Student: The target is a DUF7079 family protein from Reinekea marina, with this sequence: MMMSQINLNKRKPVWVALSDLFLDTDVTRYYENIVRVCVESDYSPEEIRLILFDEVAPAVSKNLLSVAGEWSGFDKGWLIEEIIRGIRRKKPFFGFLNKWTKTIGIKHYLKEHWSVLEPRIVALRDGA

The starting binder is this nanobody: QVQLVESGGGLVQAGGSLRLSCGASGTISSFSLVGWYRQASGKQRELVASIMFGDIIVYADSVKGRFTISRDNAKNTVYLQMNSLKPEDTAVYYCKAVRRRRNSLEAYWGQGTQVTVSS

Predicted structure:
């Protein structure tokens, strides 16, 4: 995905909401808000899945693993900038983080949450 | 407010083994990441092994197959089993724990334990 094709006003709320899946608490309590934000975004469920796996998860994971200087408050501004930096690097940077996010453990973690979120997004858009 | 205390370091000959322990004052299962990092003299601190989001384990390529990270939630302790040690594993080993909250990320480090591998 090239940066010139991303509507940041539409994308940023989705990035922030999806990042709640990586908090230090029972993240299932955030499902209702994540679903609402995703529905309001008008991204398709497949697009949201790719945003989670390829954009949000790599940025958050890099922050958690870093030694210094990159954990000075995990605020919305830092998150947005780190995701943008990852997208701008395209294949080489995403390739590194993509390899990391494709580990069996990360894949299962994301897939488990997505298996709950996707049906709820679909149901709410169908007028449920 | 979280205190991390490493132990188990020491001097060992190449090919030997050591087990490092990191005791935590808080509930270790509540951290987004717990892990081991190391810093050799004159070098930057680097990741060795971590457990993220409960059970997702990541190793540095240089230690894969030789080192094993594990945890015991009942004892609030993280372990690093180090086998087939090499002189290039010589470093101060640090325990790290991270809490990711909505508006902050809190990282805690232990004081470190020296591991010296002689040839």
């Amino acid at each position: 995905m090239m940066m010139s094709q991303i509507n940041l006003n539409k994308r940023k709320p989705v990035w922030v909401a999806l990042s709640d899946l990586f908090l230090d608490t029972d993240v299932t309590r955030y499902y209702e808000n994540i679903v609402r934000v995703c529905v309001e975004s008008d991204y398709s469920p497949e697009e949201i899945r790719l945003i989670l796996f390829d954009e949000v998860a790599p940025a958050v994971s890099k922050n958690l693993l870093s030694v210094a200087g990159e954990w000075s408050g995990f605020d919305k501004g830092w998150l947005i900038e780190e995701i943008i930096r990852g997208i701008r690097r395209k294949k080489p940077f995403f390739g590194f983080l993509n390899k990391w996010t494709k580990t069996i453990g990360i894949k299962h973690y994301l897939k488990e949450h997505w298996s709950v979120l996707e049906p709820r997004i679909v149901a709410l858009r169908d007028g449920a | 407010q979280v205190q991390l205390v490493e132990s188990g370091g020491g001097l060992v000959q190449a090919g030997g083994s050591l087990r490092l322990s990191c005791g935590a004052s808080g509930t270790i299962s509540s951290f987004s990441l717990v892990g081991w990092y190391r810093q050799a003299s004159g070098k930057q601190r680097e990741l060795v092994a971590s457990i993220m989001f409960g059970d997702i384990i990541v190793y540095a390529d240089s230690v894969k197959g030789r080192f094993t990270i594990s945890r015991d939630n009942a004892k609030n302790t993280v372990y690093l089993q180090m086998n087939s040690l090499k002189p290039e594993d010589t470093a101060v080993y640090y325990c790290k724990a991270v809490r990711r909250r909505r508006n902050s990320l809190e990282a805690y480090w232990g004081q470190g334990t020296q591991v010296t591998v002689s040839s």

All the structures and binding outcomes here are predicted by computer, and none is measured in a laboratory.

How does a variant with S to M at position 50, V to F at position 98 and R to Y at position 100 compare with the starting binder?

Tutor: Its predicted affinity falls far short. In the starting binder, R100 in CDR3 hydrogen-bonds to the side chain and backbone of target S19 and lies against F22 and F74. Tyrosine probably cannot reproduce those bonds. Binder S50 and V98 only graze target L65 and L64, respectively. The variant has no reliable bound structure, so the cause is uncertain, and the starting binder remains the parent sequence.

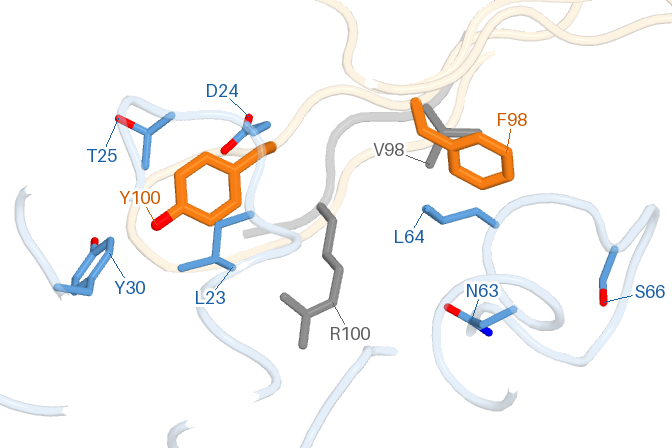
R to Y at position 100 and V to F at position 98, overlaid on the parent's pose near target L23, D24 and L64, with old side chains gray, new ones orange and target residues blue. Only one of the repeated predictions is pictured each time, with dashes for its possible hydrogen bonds; some don't hold up in repeat predictions, and the text doesn't count them.

Student: What happens with L to W at position 33, R to V at position 102 and S to F at position 104?

Tutor: Predicted binding gets much weaker, with no dependable pose. Binder L33 nestles against target L64 and L65, where tryptophan may fit poorly. Valine cannot keep the salt bridge from binder R102 to target D20, while S104 only brushes target F74.

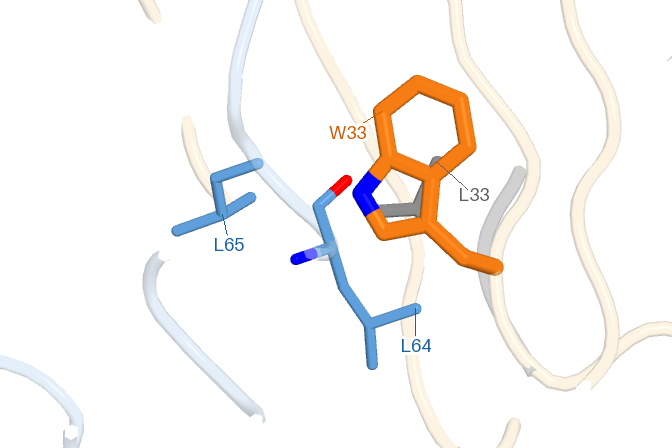
L to W at position 33, beside target L64 and L65.

Student: Say we introduce S to D at position 50, F to T at position 53 and L to I at position 105. What does binding do?

Tutor: It is predicted to decrease sharply, and the new contacts are unclear. Binder F53 in CDR2 sits against target F22, L64 and Y109, a hydrophobic patch that threonine would probably cover poorly. Aspartate also brings charge near target L65, and isoleucine reshapes a side chain that meets target F74.

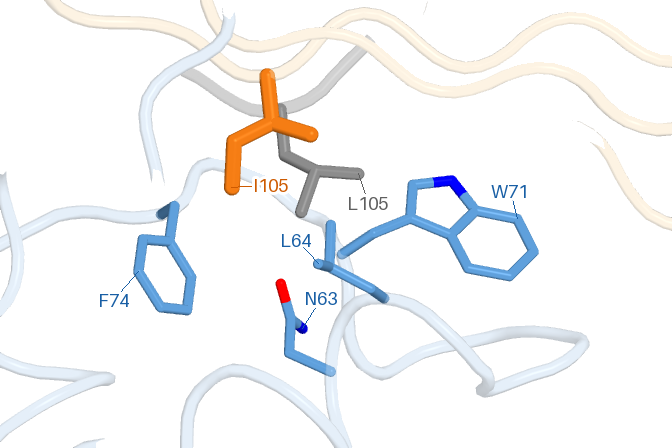
L to I at position 105, overlaid on the parent's pose near target N63, W71 and F74.

Student: Are V to D at position 58, R to S at position 101 and N to G at position 103 predicted to strengthen or weaken binding?

Tutor: To weaken it greatly, leaving no trustworthy pose. The parent's contacts do not explain this: binder V58 has no steady partner, R101 only skims target L23 and D24, and N103 hardly reaches target F74.

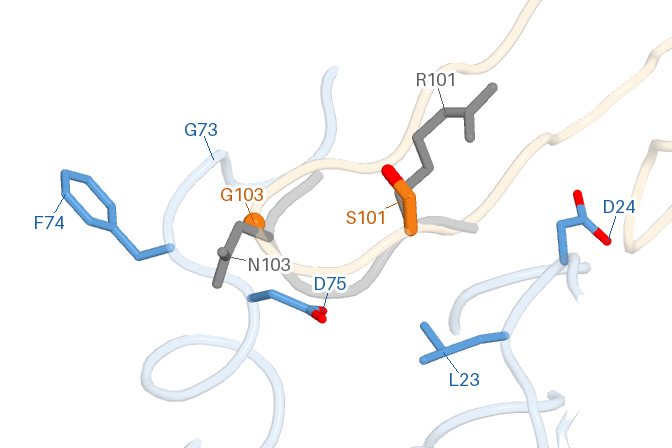
R to S at position 101 and N to G at position 103, near target L23, D24 and F74.

Student: Suppose someone swaps I to V at position 56, R to K at position 101 and N to D at position 103. Is that an upgrade?

Tutor: Yes, a predicted upgrade. Binder K101 forms a salt bridge with target D24, which the arginine only skims. The smaller V56 keeps target G105 and I106 but loses Y109, D103 still grazes target F74, and binder M52 gains target S61. The new charge pair may help, though no replacement is isolated. All three enter the parent sequence.

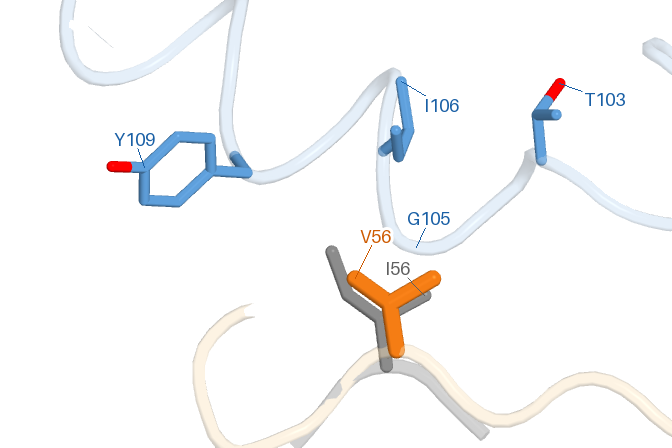
I to V at position 56, beside target G105, I106 and Y109.

Student: How do S to R at position 32, L to F at position 33 and F to L at position 53 compare with this new parent?

Tutor: The variant falls well short in predicted affinity and cannot be placed with confidence. All three original residues touch target L64, so reshaping them together may spoil the fit around it.

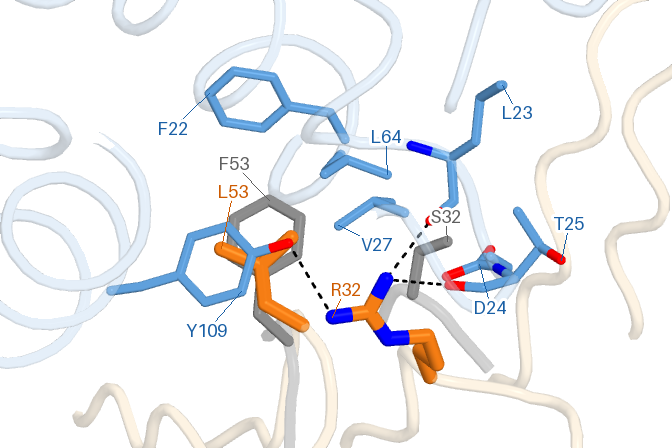
S to R at position 32 and F to L at position 53, near target F22, L64 and Y109.

Student: What happens if we go with Y to N at position 59, R to K at position 102 and D to E at position 103?

Tutor: Predicted binding is roughly unchanged. The new lysine keeps the salt bridge to target D20, although arginine's contact with Y30 goes. Binder positions 59 and 103 stay marginal, and F53 loses target I106. The parent sequence stays as it is.

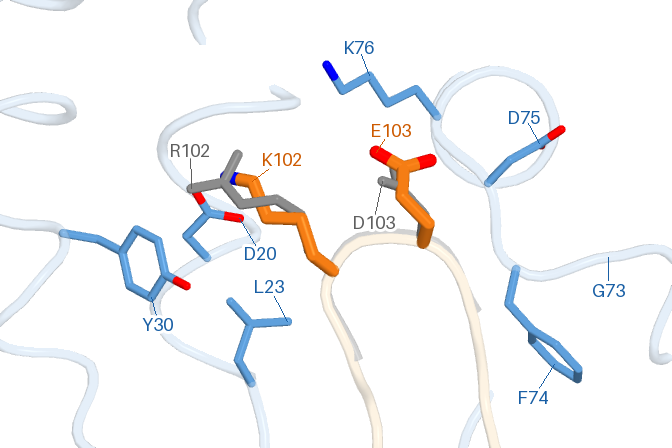
R to K at position 102 and D to E at position 103, near target D20, Y30 and F74.

Student: Do M to L at position 52, K to R at position 101 and E to Y at position 106 strengthen or weaken binding?

Tutor: They are predicted to weaken it. Binder L52 keeps target L64 and L65 but loses S61, which the longer methionine reaches. That loss may matter, since R101 retains the bridge to target D24. Binder Y106 now brushes target W71 and V58 gains target W100, apparently without compensating.

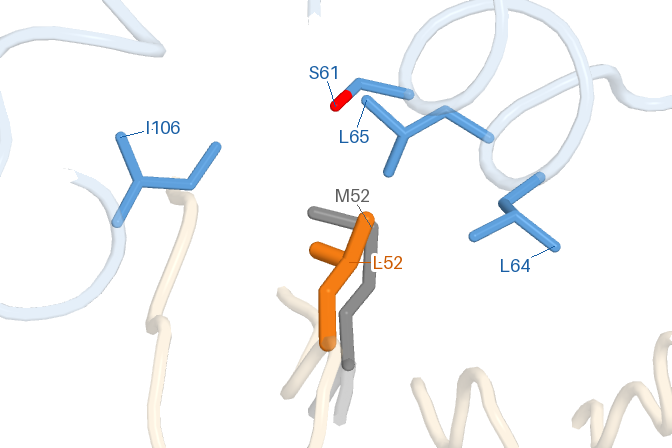
M to L at position 52, beside target S61, L64 and L65.

Student: Would L to F at position 33, K to I at position 96 and L to F at position 105 be an upgrade?

Tutor: No, a large predicted downgrade, with no reliable pose. Binder K96 hydrogen-bonds to the backbone of target L64 and S66, which isoleucine's side chain cannot do. The phenylalanines may also crowd the neighboring target stretch from N63 to L65.

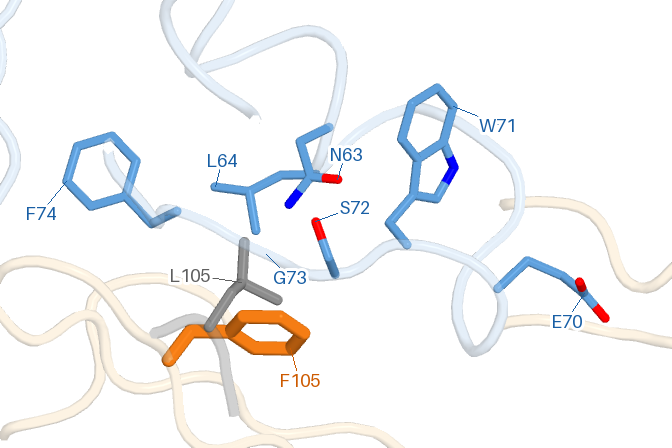
L to F at position 105, near target N63, W71 and F74.

Student: How does the variant with L to V at position 33, F to M at position 53 and L to D at position 105 compare?

Tutor: Its computed binding is far below the parent's, and its placement is uncertain. Valine and methionine are still hydrophobic, but may match the surface around target L64 less well. Aspartate puts a charge where binder L105 rests on target N63.

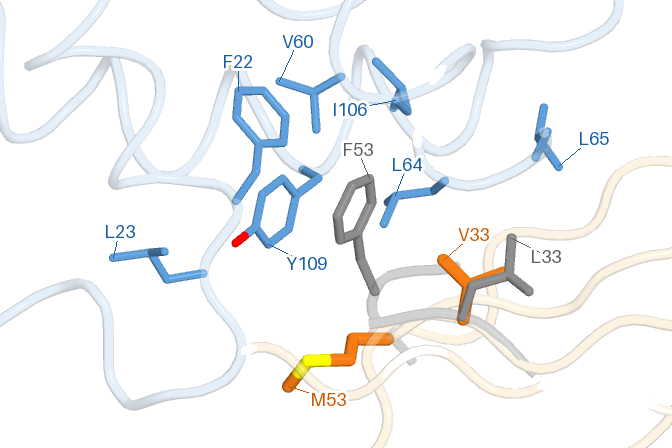
F to M at position 53 and L to V at position 33, overlaid on the parent's pose near target F22, L64 and L65.

Student: What happens with R to N at position 102, L to M at position 105 and Y to R at position 108?

Tutor: Predicted binding gets weaker. Binder N102 loses both the salt bridge to target D20 and the contact with Y30. Binder M105 trades target N63 for L23, W71 and F74, while position 108 has no steady partner either way. Other contacts shift too, but the missing charge pair is a plausible cause.

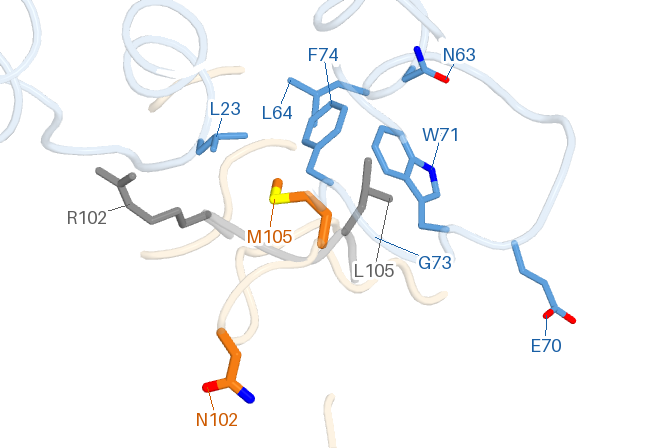
L to M at position 105 and R to N at position 102, near target L23, W71 and F74.

Student: Say we introduce S to K at position 30, S to T at position 32 and R to K at position 102. What does binding do?

Tutor: It increases in the prediction, and this becomes the parent sequence. Binder K102 lies against target D20 and keeps that salt bridge, T32 still meets target L64, and K30 only grazes target D24. Threonine's extra methyl may improve the fit, but the contacts give no clear explanation, especially as binder K101 loses its bridge to target D24 and M52 loses target S61.

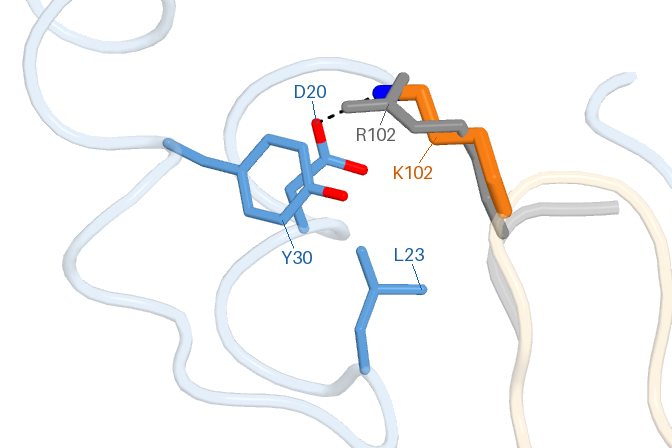
R to K at position 102, near target D20, L23 and Y30.

Student: Are L to V at position 33, R to W at position 100 and L to E at position 105 predicted to strengthen or weaken binding?

Tutor: To weaken it severely, with no convincing pose. Tryptophan is unlikely to reproduce binder R100's hydrogen bonds to target S19. Valine offers target L64 and L65 less surface, and glutamate brings charge toward target F74.

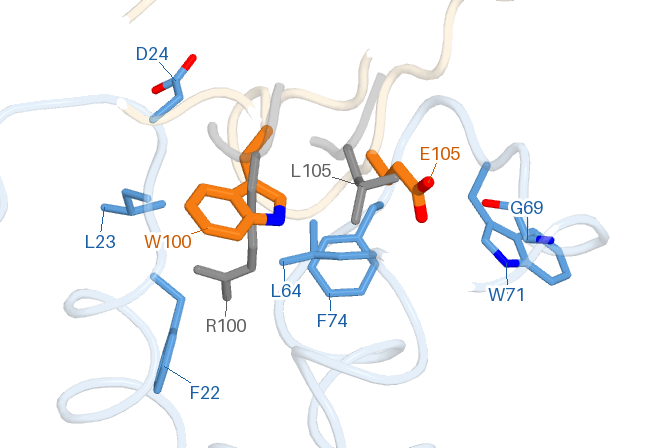
R to W at position 100 and L to E at position 105, overlaid on the parent's pose near target F22, L23 and F74.

Student: Suppose someone swaps F to Y at position 53, V to F at position 58 and R to Y at position 99. Is that an upgrade?

Tutor: No, a steep predicted downgrade, and the new contacts are unresolved. In this parent, binder R99 forms a salt bridge with target D24, which tyrosine cannot keep. Binder V58 touches target W100 and may lack room to grow, while Y53 adds a hydroxyl at a hydrophobic patch.

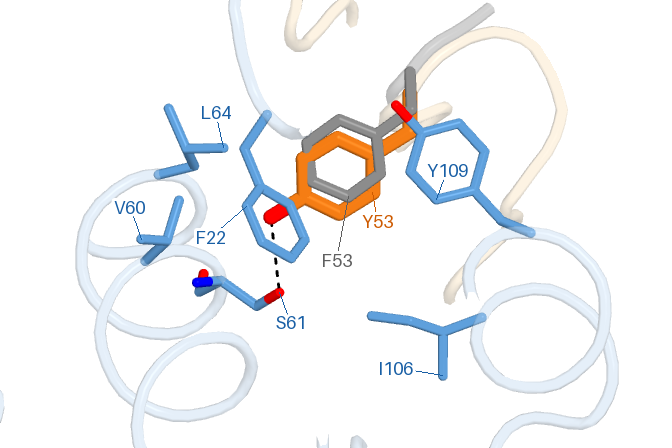
F to Y at position 53, near target F22, L64, I106 and Y109.

Student: How do S to D at position 50, F to N at position 53 and S to N at position 104 compare with the parent sequence?

Tutor: They fall far short in predicted affinity, without a dependable pose. Losing the ring at binder position 53 and adding charge near target L65 could both hurt. Binder S104 bonds to target F74 backbone to backbone, so its side chain's role is unclear.

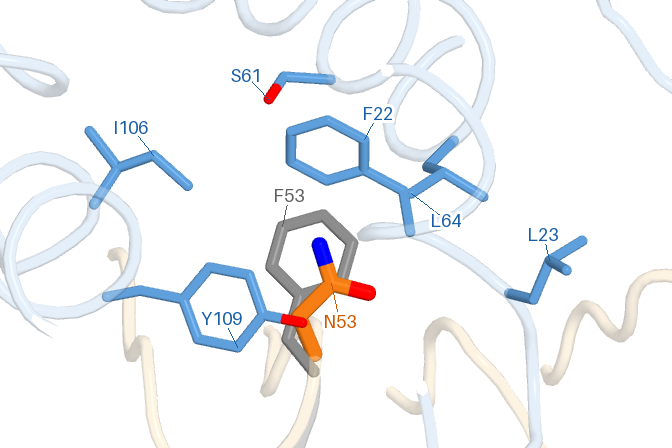
F to N at position 53, overlaid on the parent's pose near target F22, L64 and Y109.

Student: What happens if we go with I to L at position 57, S to G at position 104 and E to Y at position 106?

Tutor: Predicted binding improves, and all three replacements join the parent sequence. The contacts do not show why: binder positions 57 and 106 have no steady partners before or after, and G104 loses the backbone hydrogen bond to target F74. Glycine might let the loop settle more comfortably.

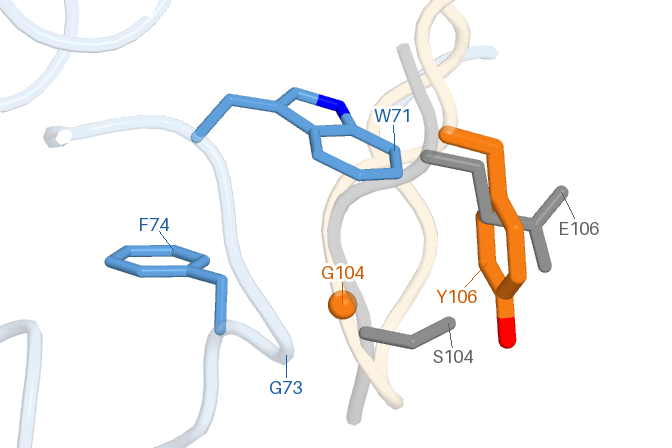
S to G at position 104 and E to Y at position 106, near target W71, G73 and F74.

Student: Say we introduce M to Y at position 52, V to M at position 56 and K to W at position 101. What follows?

Tutor: Predicted binding drops sharply, and no reliable pose emerges. Binder M52 rests on target L64 and L65, V56 meets target G105 and I106, and K101 skims target L23 and D24. Each replacement is larger, so crowding is possible.

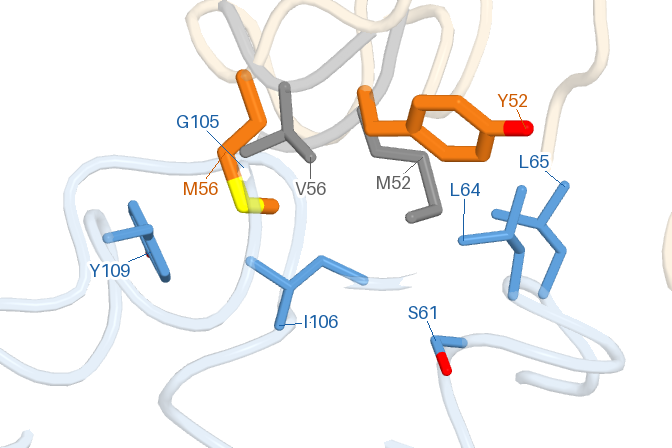
V to M at position 56 and M to Y at position 52, near target L64, L65, G105 and I106.

Student: Do S to L at position 50, D to M at position 103 and G to Y at position 104 strengthen or weaken binding?

Tutor: They are predicted to weaken it greatly. Binder M103 gains backbone hydrogen bonds with target F74 and D75, and Y104 bonds to the backbone of target F74 and touches G73. However, binder L33 and L47 lose target L65, which L50 only grazes, and R45 loses target V67. The gains in the loop seem to be outweighed by those losses.

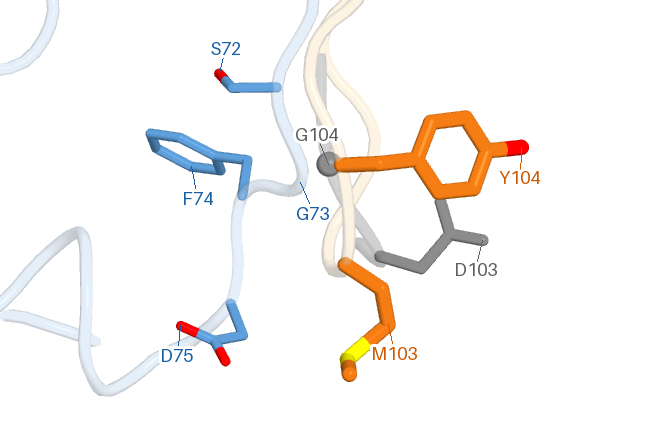
D to M at position 103 and G to Y at position 104, near target G73, F74 and D75.

Student: Which design is best overall?

Tutor: The variant that adds L57, G104 and Y106 to the earlier V56, K101, D103, K30, T32 and K102. Its predicted binding is far better than the starting binder's, and its modelled interface is moderately confident.

Its sequence is: QVQLVESGGGLVQAGGSLRLSCGASGTISKFTLVGWYRQASGKQRELVASIMFGDVLVYADSVKGRFTISRDNAKNTVYLQMNSLKPEDTAVYYCKAVRRKKDGLYAYWGQGTQVTVSS

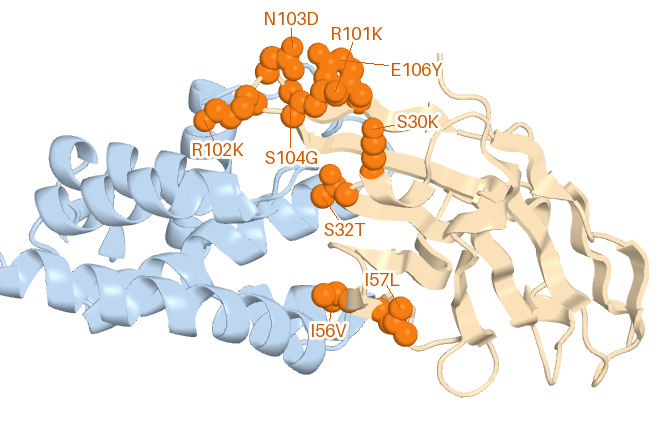
The whole final complex, with the target pale blue, the binder pale orange and side chains that differ from the start as orange spheres.

Student: What does this target want from a binder?

Tutor: The predictions favor close, largely hydrophobic cover of target L64 and L65 by binder T32, L33, L47, M52 and F53, whose ring also reaches target F22 and Y109. Binder framework residues Y37, R45 and W109 surround target V67, while Y37 and K96 hydrogen-bond to the nearby target backbone.

They also favor positive side chains in CDR3: arginine at 100 for target S19, arginine at 99 for D24, and lysine or arginine at 102 for D20. Binder L105 supplies a hydrophobic partner for target W71 and F74.

Because the replacements come in groups, individual preferences remain inferences. Still, every variant altering binder position 33, 50, 53 or 100 is predicted to bind far worse. The predictions favor leaving those alone, and avoiding both neutral replacements at the salt bridges to target D20 and D24 and extra loop contacts that come at the expense of target L65 and V67.